Designing a minibinder against an ArsR family regulator

How does a small protein grip a surface rich in serine and arginine? Hydroxyl groups and positive charges interact well with water, so a binder that covers them must supply replacement partners while also fitting the nonpolar side chains among them. That is the problem at this site on the target, an ArsR family transcriptional regulator from Alphaproteobacteria.

Target sequence: MDESQVIGALSALSQETRLRMLRYLVKAGPAGAPAGEIGEAVGSSSSRNSFHLNALAQAGLITSQRQSRRIIYRVDFAKVGAMVGYLVQDCCGGNAQVLACCQPGCCDGEGGV

Starting binder: MTKEQYDKFMKLVDEVEEIRKKHGENSDATFDEVDKKVEKFAKDDFGFDEDTKYELTFRALNA

Predicted complex (target, then binder):
Amino acid sequence: MDESQVIGALSALSQETRLRMLRYLVKAGPAGAPAGEIGEAVGSSSSRNSFHLNALAQAGLITSQRQSRRIIYRVDFAKVGAMVGYLVQDCCGGNAQVLACCQPGCCDGEGGV
Amino acid sequence: MTKEQYDKFMKLVDEVEEIRKKHGENSDATFDEVDKKVEKFAKDDFGFDEDTKYELTFRALNA
Repeated sequence: MDESQVIGALSALSQETRLRMLRYLVKAGPAGAPAGEIGEAVGSSSSRNSFHLNALAQAGLITSQRQSRRIIYRVDFAKVGAMVGYLVQDCCGGNAQVLACCQPGCCDGEGGV
Repeated sequence: MTKEQYDKFMKLVDEVEEIRKKHGENSDATFDEVDKKVEKFAKDDFGFDEDTKYELTFRALNA
């Protein structure tokens, strides 16, 4: 993932509903979730849901698949991982204090690894 | 989809296009009007459920 692609992904996540949608879909795992379920979880209407999920898909963070009467959305974990890896490599290569916050439980008051 | 459902859906597509022209694609007014139109259409012709409503909304916006 290059810097331009990372900026696009971060821009897509720079919105409360879209960040909540990504978080929900990460929690759902590889199976993903149908669009109706996502919309109910984040409190978004069908048209807003379509707009936001399309923005996440255009940024490469999620994929969609039609299954019968449903549209299933899944996180592209490789792309999310690449985005996070870009940020971590840039920060980790230059700053140990930022790296300490990149571990599970970060900002819970324990020291970084 | 029956022929009758398809004919009504194509009218919905036209209405959605007019709403988008009137209020812009990304405005709250567009979202609210599109949701109202699709909800009525789904309730009248397909039965109400969130996944069916979402698919119809998706198809109408991307027709």

All structures and binding effects here come from computation, not measurement. The 63-residue binder meets the target mainly through its second and third helices. Each candidate carries mutations in the binder and is compared with the parent sequence, the best design up to that point.

1. What verdict describes the binding consequence of N26D with E55D? Prediction: None. The binder's loop residue 26 rests against target Phe51 as either Asn or Asp. In helix 3, the shorter Asp55 keeps the salt bridge to target Arg66 and also touches Arg69. Binder Thr52 and Thr57 add hydrogen bonds to target Arg69 and Ser46, respectively, without evident benefit. The parent sequence stays.

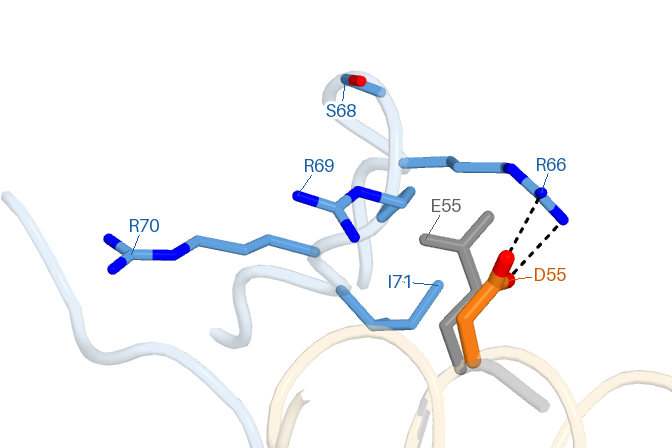
E55D near target Arg66 and Arg69, with the old side chain gray, the new one orange and target residues blue. The close-ups each come from a single predicted structure, whose polar contacts are dashed; the discussion ignores those that don't recur across predictions.

2. Say we engineer V34A, D35L and N62H into the binder: gain, loss or no real change? Prediction: Loss. The candidate has no reliable bound arrangement and is set aside. In the parent sequence, Asp35 of helix 2 hydrogen-bonds to target Ser45 and Ser47 and pairs with Arg48. Leucine can do none of this, a likely cause, although Ala34 also shortens a side chain touching target Ser47. Binder Asn62 only grazes the target before mutation.

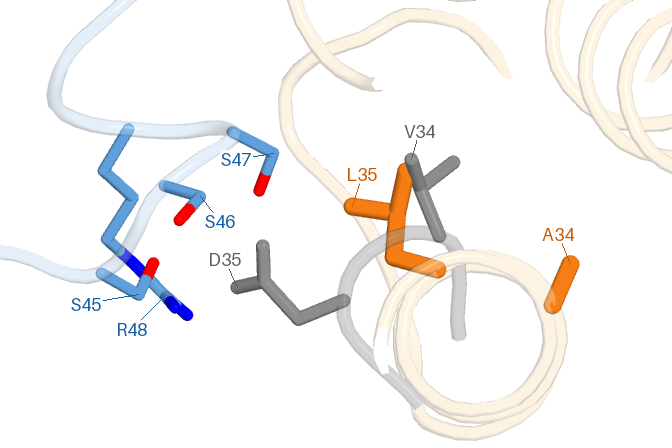
D35L and V34A overlaid on the parent's pose, beside target Ser45, Ser47 and Arg48.

3. I need a binder at least as good as the parent sequence. Does D35S with D51E clear that bar? Prediction: No, it falls short. Its placement is uncertain, so the explanation is an inference. Binder Glu51 retains the charge that Asp51 offers target Arg70, whereas Ser35 can hydrogen-bond but cannot form a salt bridge to target Arg48. Neither mutation is kept.

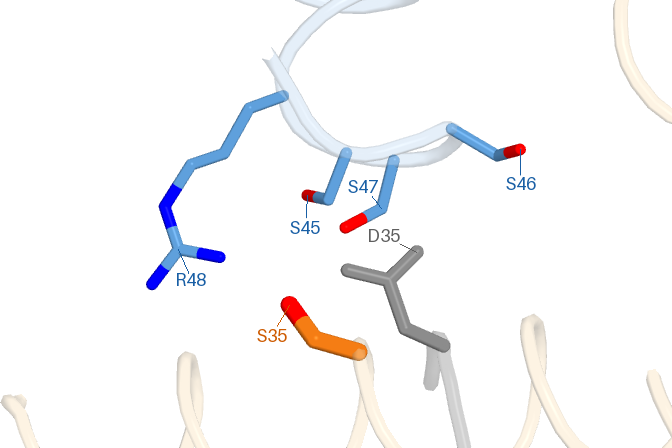
D35S overlaid on the parent's pose, near target Ser45, Ser47 and Arg48.

4. How would you rate F31L, V34I and D51R together: helps, hurts or neutral? Prediction: Hurts. No dependable complex emerges, and the candidate is dropped. Binder Phe31 spreads its ring across target Ser47, Arg48 and Phe51, which leucine may cover poorly. D51R also puts a positive charge where the parent sequence pairs with target Arg70. Either could contribute.

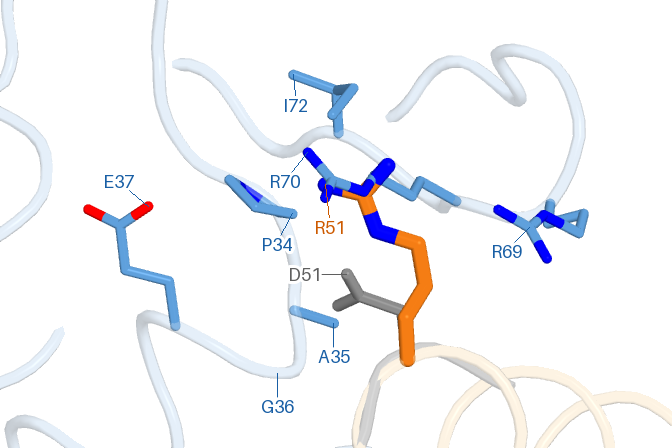
D51R overlaid on the parent's pose, near target Gly36, Arg69 and Arg70.

5. Which binds more strongly, the candidate with F58R and L61E or the parent sequence? Prediction: Neither; they look equivalent. In helix 3, Arg58 leans on target Ile71 as phenylalanine does, while Glu61 trades packing against target Ser47 for a hydrogen bond to Ser50. Among other shifts, binder Asp51 loses its salt bridge to target Arg70. Gains and losses may cancel, and the parent sequence stands.

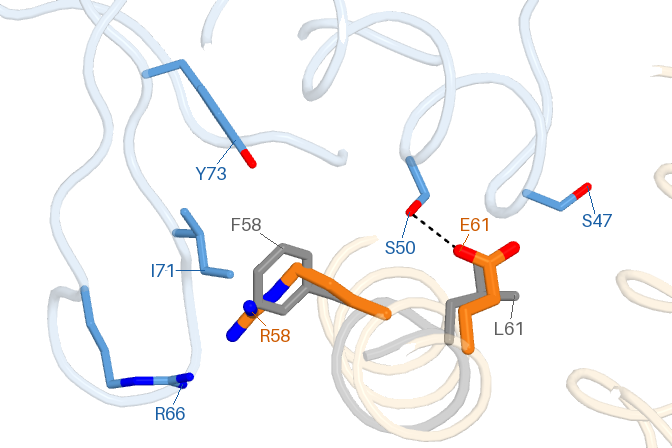
F58R and L61E with target Ser47, Ser50 and Ile71.

6. What is the effect of D44N with F58N on binding? Prediction: Improvement. Binder Asn58 preserves the contact with target Ile71 and adds a hydrogen bond to Ser50, so a small amide plausibly suits this partly polar patch. Binder position 44, in helix 2, makes no lasting contact in either form, but its contribution cannot be separated. Both mutations enter the parent sequence.

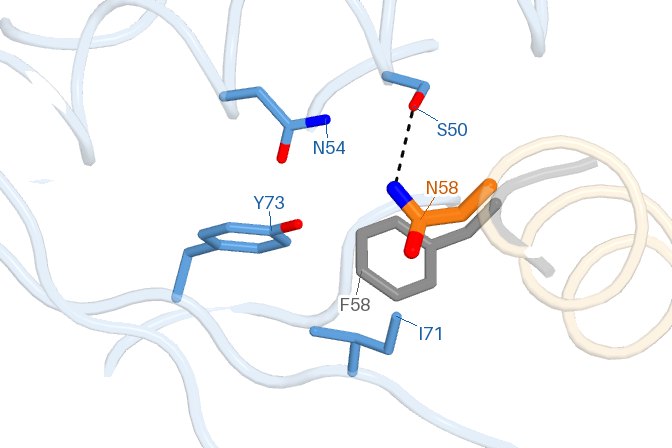
F58N among target Ser50, Asn54, Ile71 and Tyr73.

7. Suppose we introduce E33L, K36A and G47E: gain, loss or no real change in binding? Prediction: Gain. None of these positions steadily touches the target before or after, so contacts do not explain the result. Leucine and alanine favor helices and might stabilize helix 2, while replacing glycine might stiffen the following loop. All three carry forward.

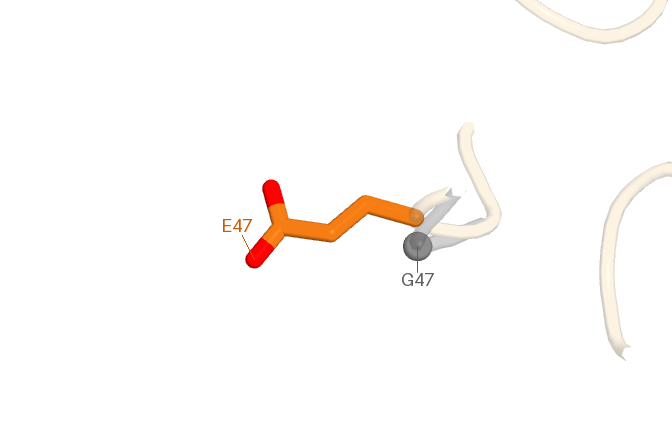
G47E in the binder, with no target residue near enough to draw.

8. Is the candidate with Y54H and T57V at least as good a binder as the parent sequence? Prediction: No, it is weaker. In helix 3, Tyr54 nestles against target Ala35, Ser46, Asn49, Ser50, Ile71 and Tyr73. The smaller histidine keeps the hydrogen bond to Tyr73 but packs only against Ala35 and Ser50. Binder Val57 retains threonine's contacts, and Asp51 gains a hydrogen bond to the target's Gly36 backbone, so reduced ring packing seems the likelier cause. The pair is discarded.

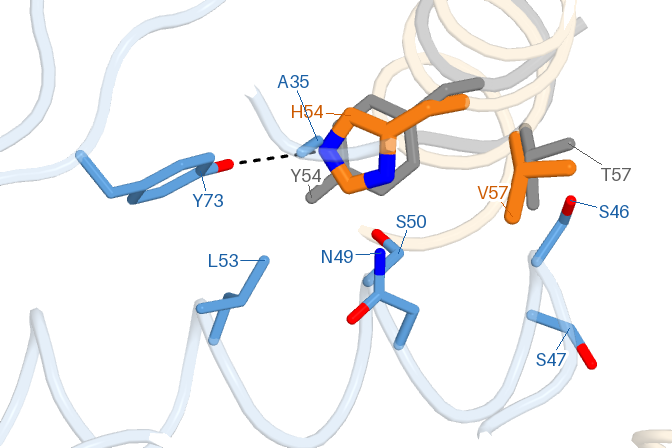
Y54H and T57V near target Ala35, Ser46, Ser47, Ser50 and Tyr73.

9. Does the combination of K11I, L12Y and T57V help, hurt or leave binding unchanged? Prediction: It helps. Valine replaces threonine's hydroxyl with a methyl and still sits against target Ser46 and Ser47. The two helix 1 positions stay off the interface. Elsewhere, binder Glu47 gains a salt bridge to target Arg69, and binder Asn58 settles against target Ser50. No single mutation can take the credit, and all three are adopted.

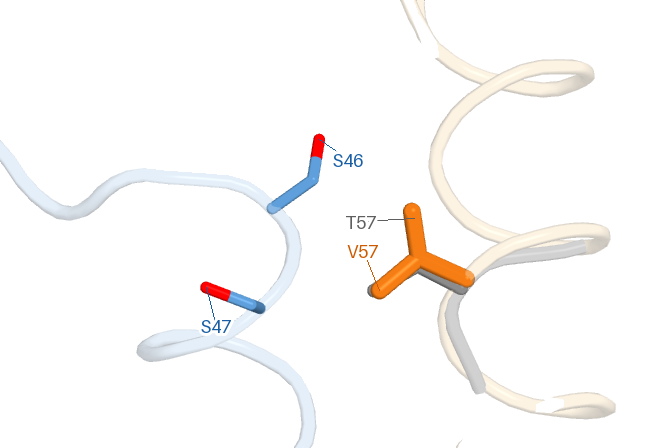
T57V beside target Ser46 and Ser47.

10. Rank A29K, Y54H and E55D together against the parent sequence: which binds more strongly? Prediction: The parent sequence, by far, and it is retained. Binder His54 lacks tyrosine's contacts with target Ser46 and Asn49, and binder Asn58 and Leu61 lose packing against target Ser50 and Ser47, respectively. This looser fit may outweigh the salt bridge from Asp55 to target Arg66. Binder position 29 makes no stable contact either way.

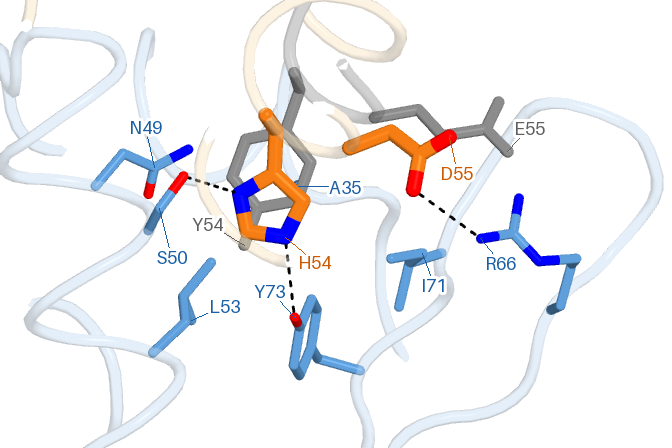
Y54H and E55D with target Ala35, Ser50, Arg66 and Tyr73.

11. Which word sums up the binding consequence of E50A with E55D? Prediction: Improvement. In helix 3, Glu50 just brushes the target's like-charged Glu40; alanine removes that possible repulsion and fits against target Gly36. Binder Asp55 forms a salt bridge with target Arg66, which Glu55 now scarcely contacts, though binder Glu47 loses its bridge to target Arg69. Since E55D brings no evident gain in candidate 1, the benefit may depend on Ala50 or the changed background. Both mutations are kept.

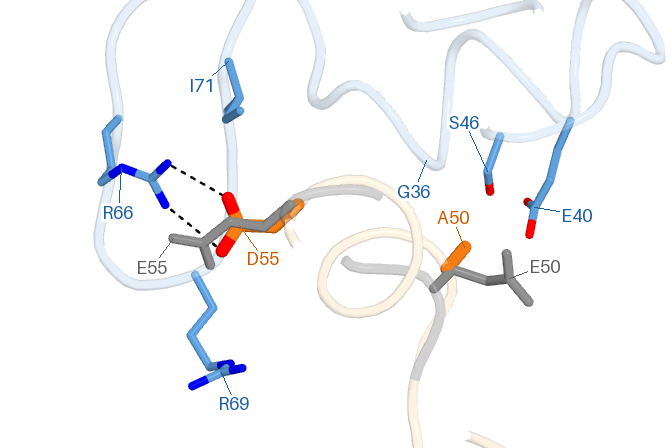
E55D and E50A near target Gly36, Glu40 and Arg66.

12. Say we build in K40E and Y54H: gain, loss or no real change in binding? Prediction: A large loss. The candidate cannot be placed on the target with confidence and goes no further. Binder Lys40, in helix 2, has no regular target partner, whereas Tyr54 now reaches target Leu53 as well as Ala35, Ile71 and Tyr73. Suspicion again falls on the smaller ring, although the charge reversal may contribute.

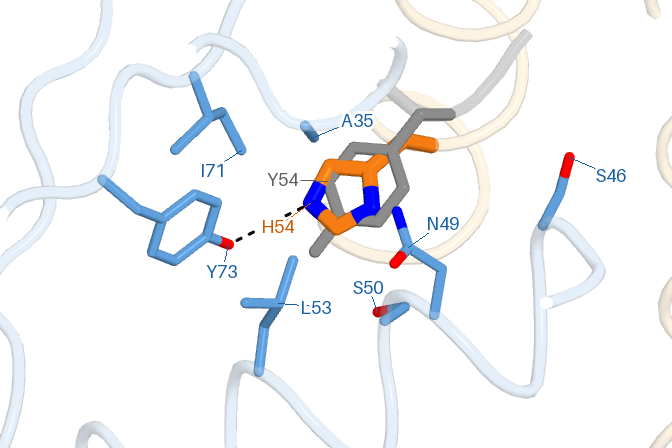
Y54H among target Ala35, Leu53, Ile71 and Tyr73.

13. If the bar is matching the parent sequence, does S27M with Y54H clear it? Prediction: No, it falls far short. In the binder's loop, Met27 picks up contact with target Phe51 as Asn26 loses it. Binder His54 hydrogen-bonds to target Asn49 and Tyr73 but gives up packing against Asn49 and Leu53. An added polar bond apparently cannot replace tyrosine's fit. Neither mutation carries forward.

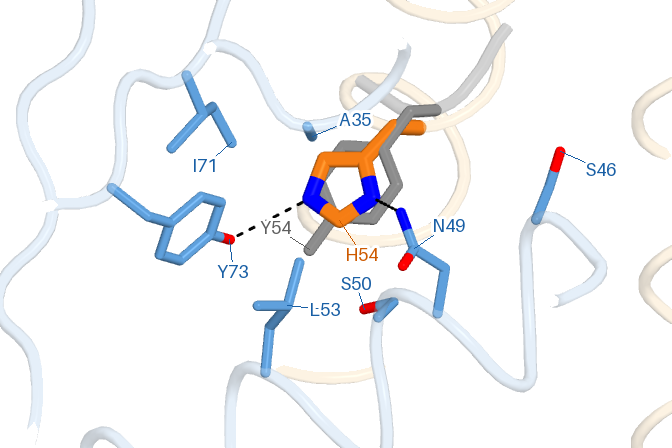
Y54H beside target Asn49, Leu53 and Tyr73.

14. How does Y54H with V57S rate: helps, hurts or neutral? Prediction: Hurts, severely. With no trustworthy bound structure, the new contacts are unknown. Both mutations make helix 3 side chains smaller and more polar, plausibly thinning the packing around target Leu53 and Ile71 and over target Ser46 and Ser47. The parent sequence remains.

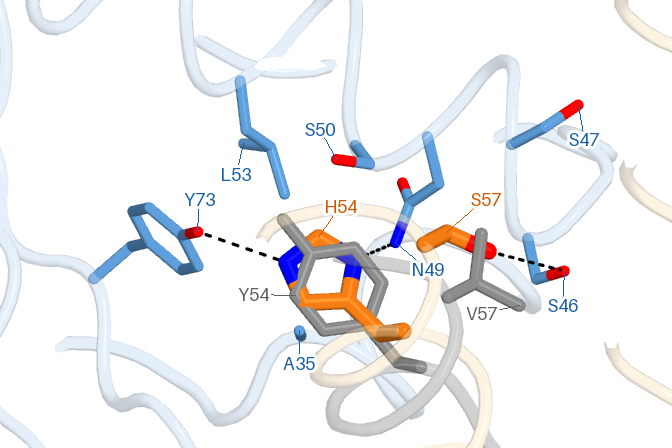
Y54H and V57S with target Ser46, Ser47, Leu53 and Tyr73.

15. Between the parent sequence and the candidate with V34I and F41L, which binds more strongly? Prediction: The candidate appears stronger. Binder Ile34 meets target Ser47 as valine does, with one more carbon, while position 41, also in helix 2, stays off the interface. Binder Asn58 and Leu61 actually lose some packing, so the contacts offer no clear explanation. A better-seated helix is one possibility. This becomes the parent sequence.

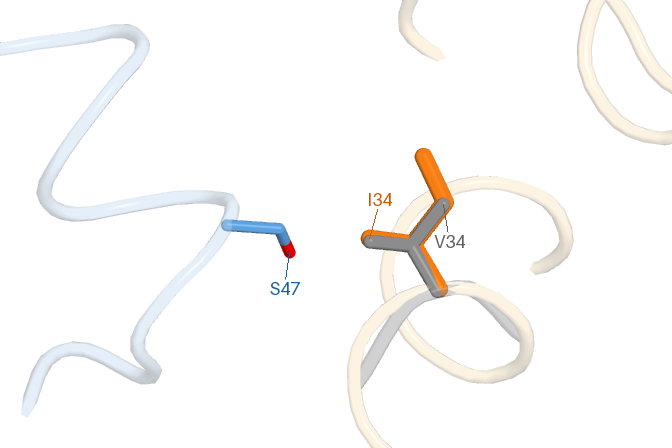
V34I next to target Ser47.

16. What do K53Y, N58D and R59K mean for binding? Prediction: Decline. The drop is steep and the binding geometry unresolved. In helix 3, Asn58 hydrogen-bonds to target Ser50; aspartate loses the amide's donor group and brings a charge that is costly to bury. Binder Tyr53 also adds bulk near target Ser46, while Lys59 keeps a positive charge at a position close to target Arg66. The causes cannot be separated, and all three are dropped.

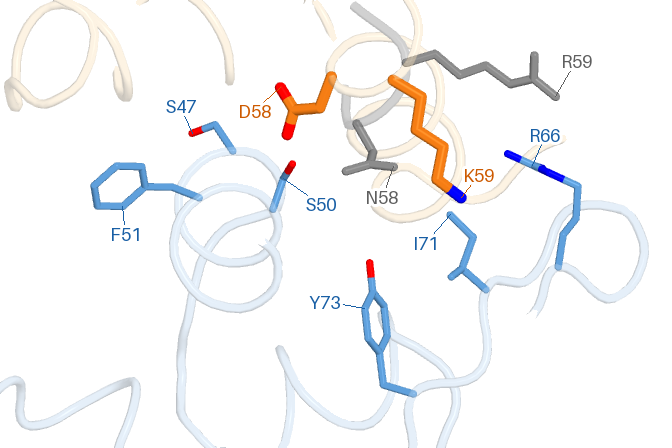
N58D and R59K overlaid on the parent's pose, near target Ser50, Arg66 and Ile71.

17. If we engineer in F31L, D35E and E47Q, is there a gain, a loss or no real change in binding? Prediction: A large loss. No convincing complex forms, and the parent sequence holds. Binder Glu35 keeps its charge but may be too long for the bonding network at target Ser45, Ser47 and Arg48. Losing the binder's Phe31 ring could matter as much, and E47Q neutralizes a loop residue lying against target Arg69.

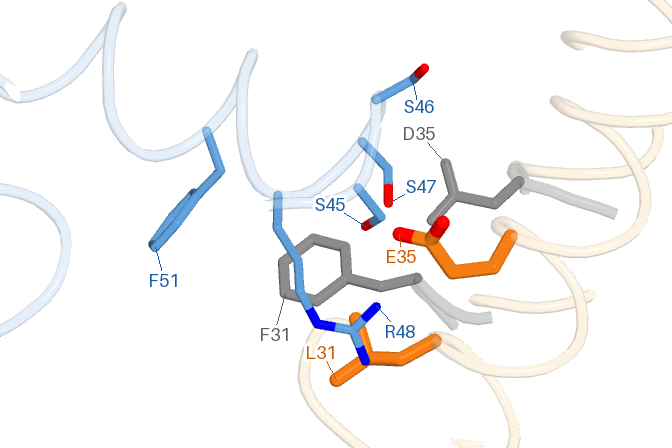
D35E and F31L overlaid on the parent's pose, beside target Ser45, Ser47, Arg48 and Phe51.

18. I want binding no weaker than that of the parent sequence. Do N26W, D35S and N62H deliver it? Prediction: No, they miss by a wide margin. The candidate's position on the target is uncertain, and it is not kept. As in candidate 3, Ser35 removes a carboxylate paired with target Arg48. Bulky Trp26 might also crowd target Phe51, while binder Asn62 has only glancing contacts to lose.

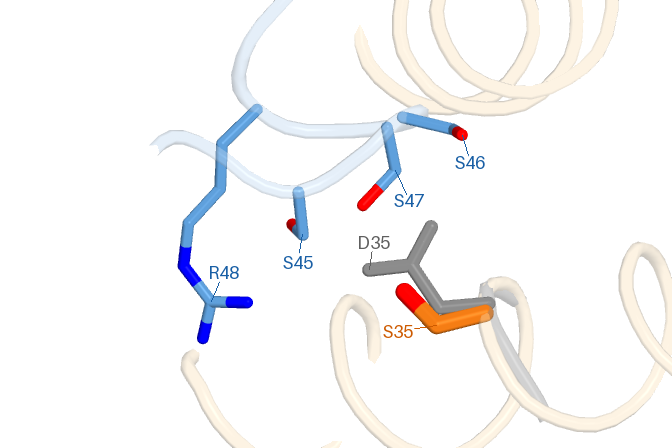
D35S overlaid on the parent's pose, with target Ser45 through Arg48.

The best design overall is candidate 15, predicted to bind far better than the starting binder and with a confidently modelled interface. It carries K11I, L12Y, E33L, V34I, K36A, F41L, D44N, G47E, E50A, E55D, T57V and F58N.

Final sequence: MTKEQYDKFMIYVDEVEEIRKKHGENSDATFDLIDAKVEKLAKNDFEFDADTKYDLVNRALNA

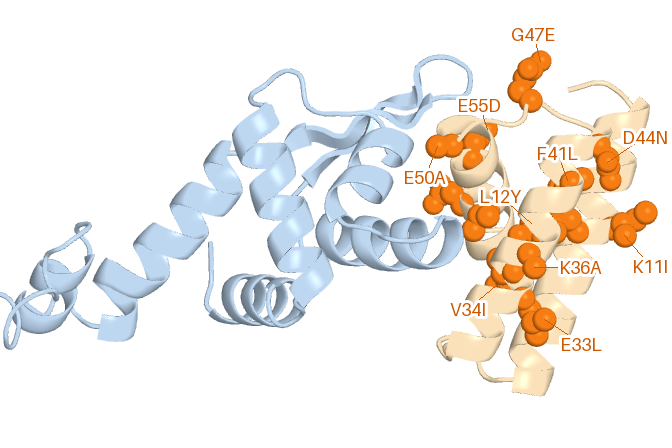
The whole final complex, with the target pale blue, the binder pale orange and side chains that differ from the start as orange spheres.

What does this target want from a binder? On helix 2, the predictions favor Asp35 bonding to target Ser45, Ser47 and Arg48, with binder Asp28 and Asp32 also pairing with that arginine. Beside these acids, the binder's aromatic Phe31 and branched Ile34 cover target Ser47, and the ring extends to target Phe51.

On helix 3, they favor tyrosine at 54, packed among target Ala35, Leu53 and Ile71 and hydrogen-bonded to Tyr73. Around it sit a small Ala50 against target Gly36, a nonpolar Val57 over target Ser46 and Ser47, a neutral Asn58 bonded to target Ser50, and acidic Asp51 and Asp55 facing target Arg70 and Arg66. Positions outside the interface can also improve predicted binding.

The predictions argue against histidine at binder position 54, leucine at 31, and leucine, serine or even glutamate at 35. Every candidate carrying one of these fares worse, although each also carries other mutations, so the individual effects remain inferences.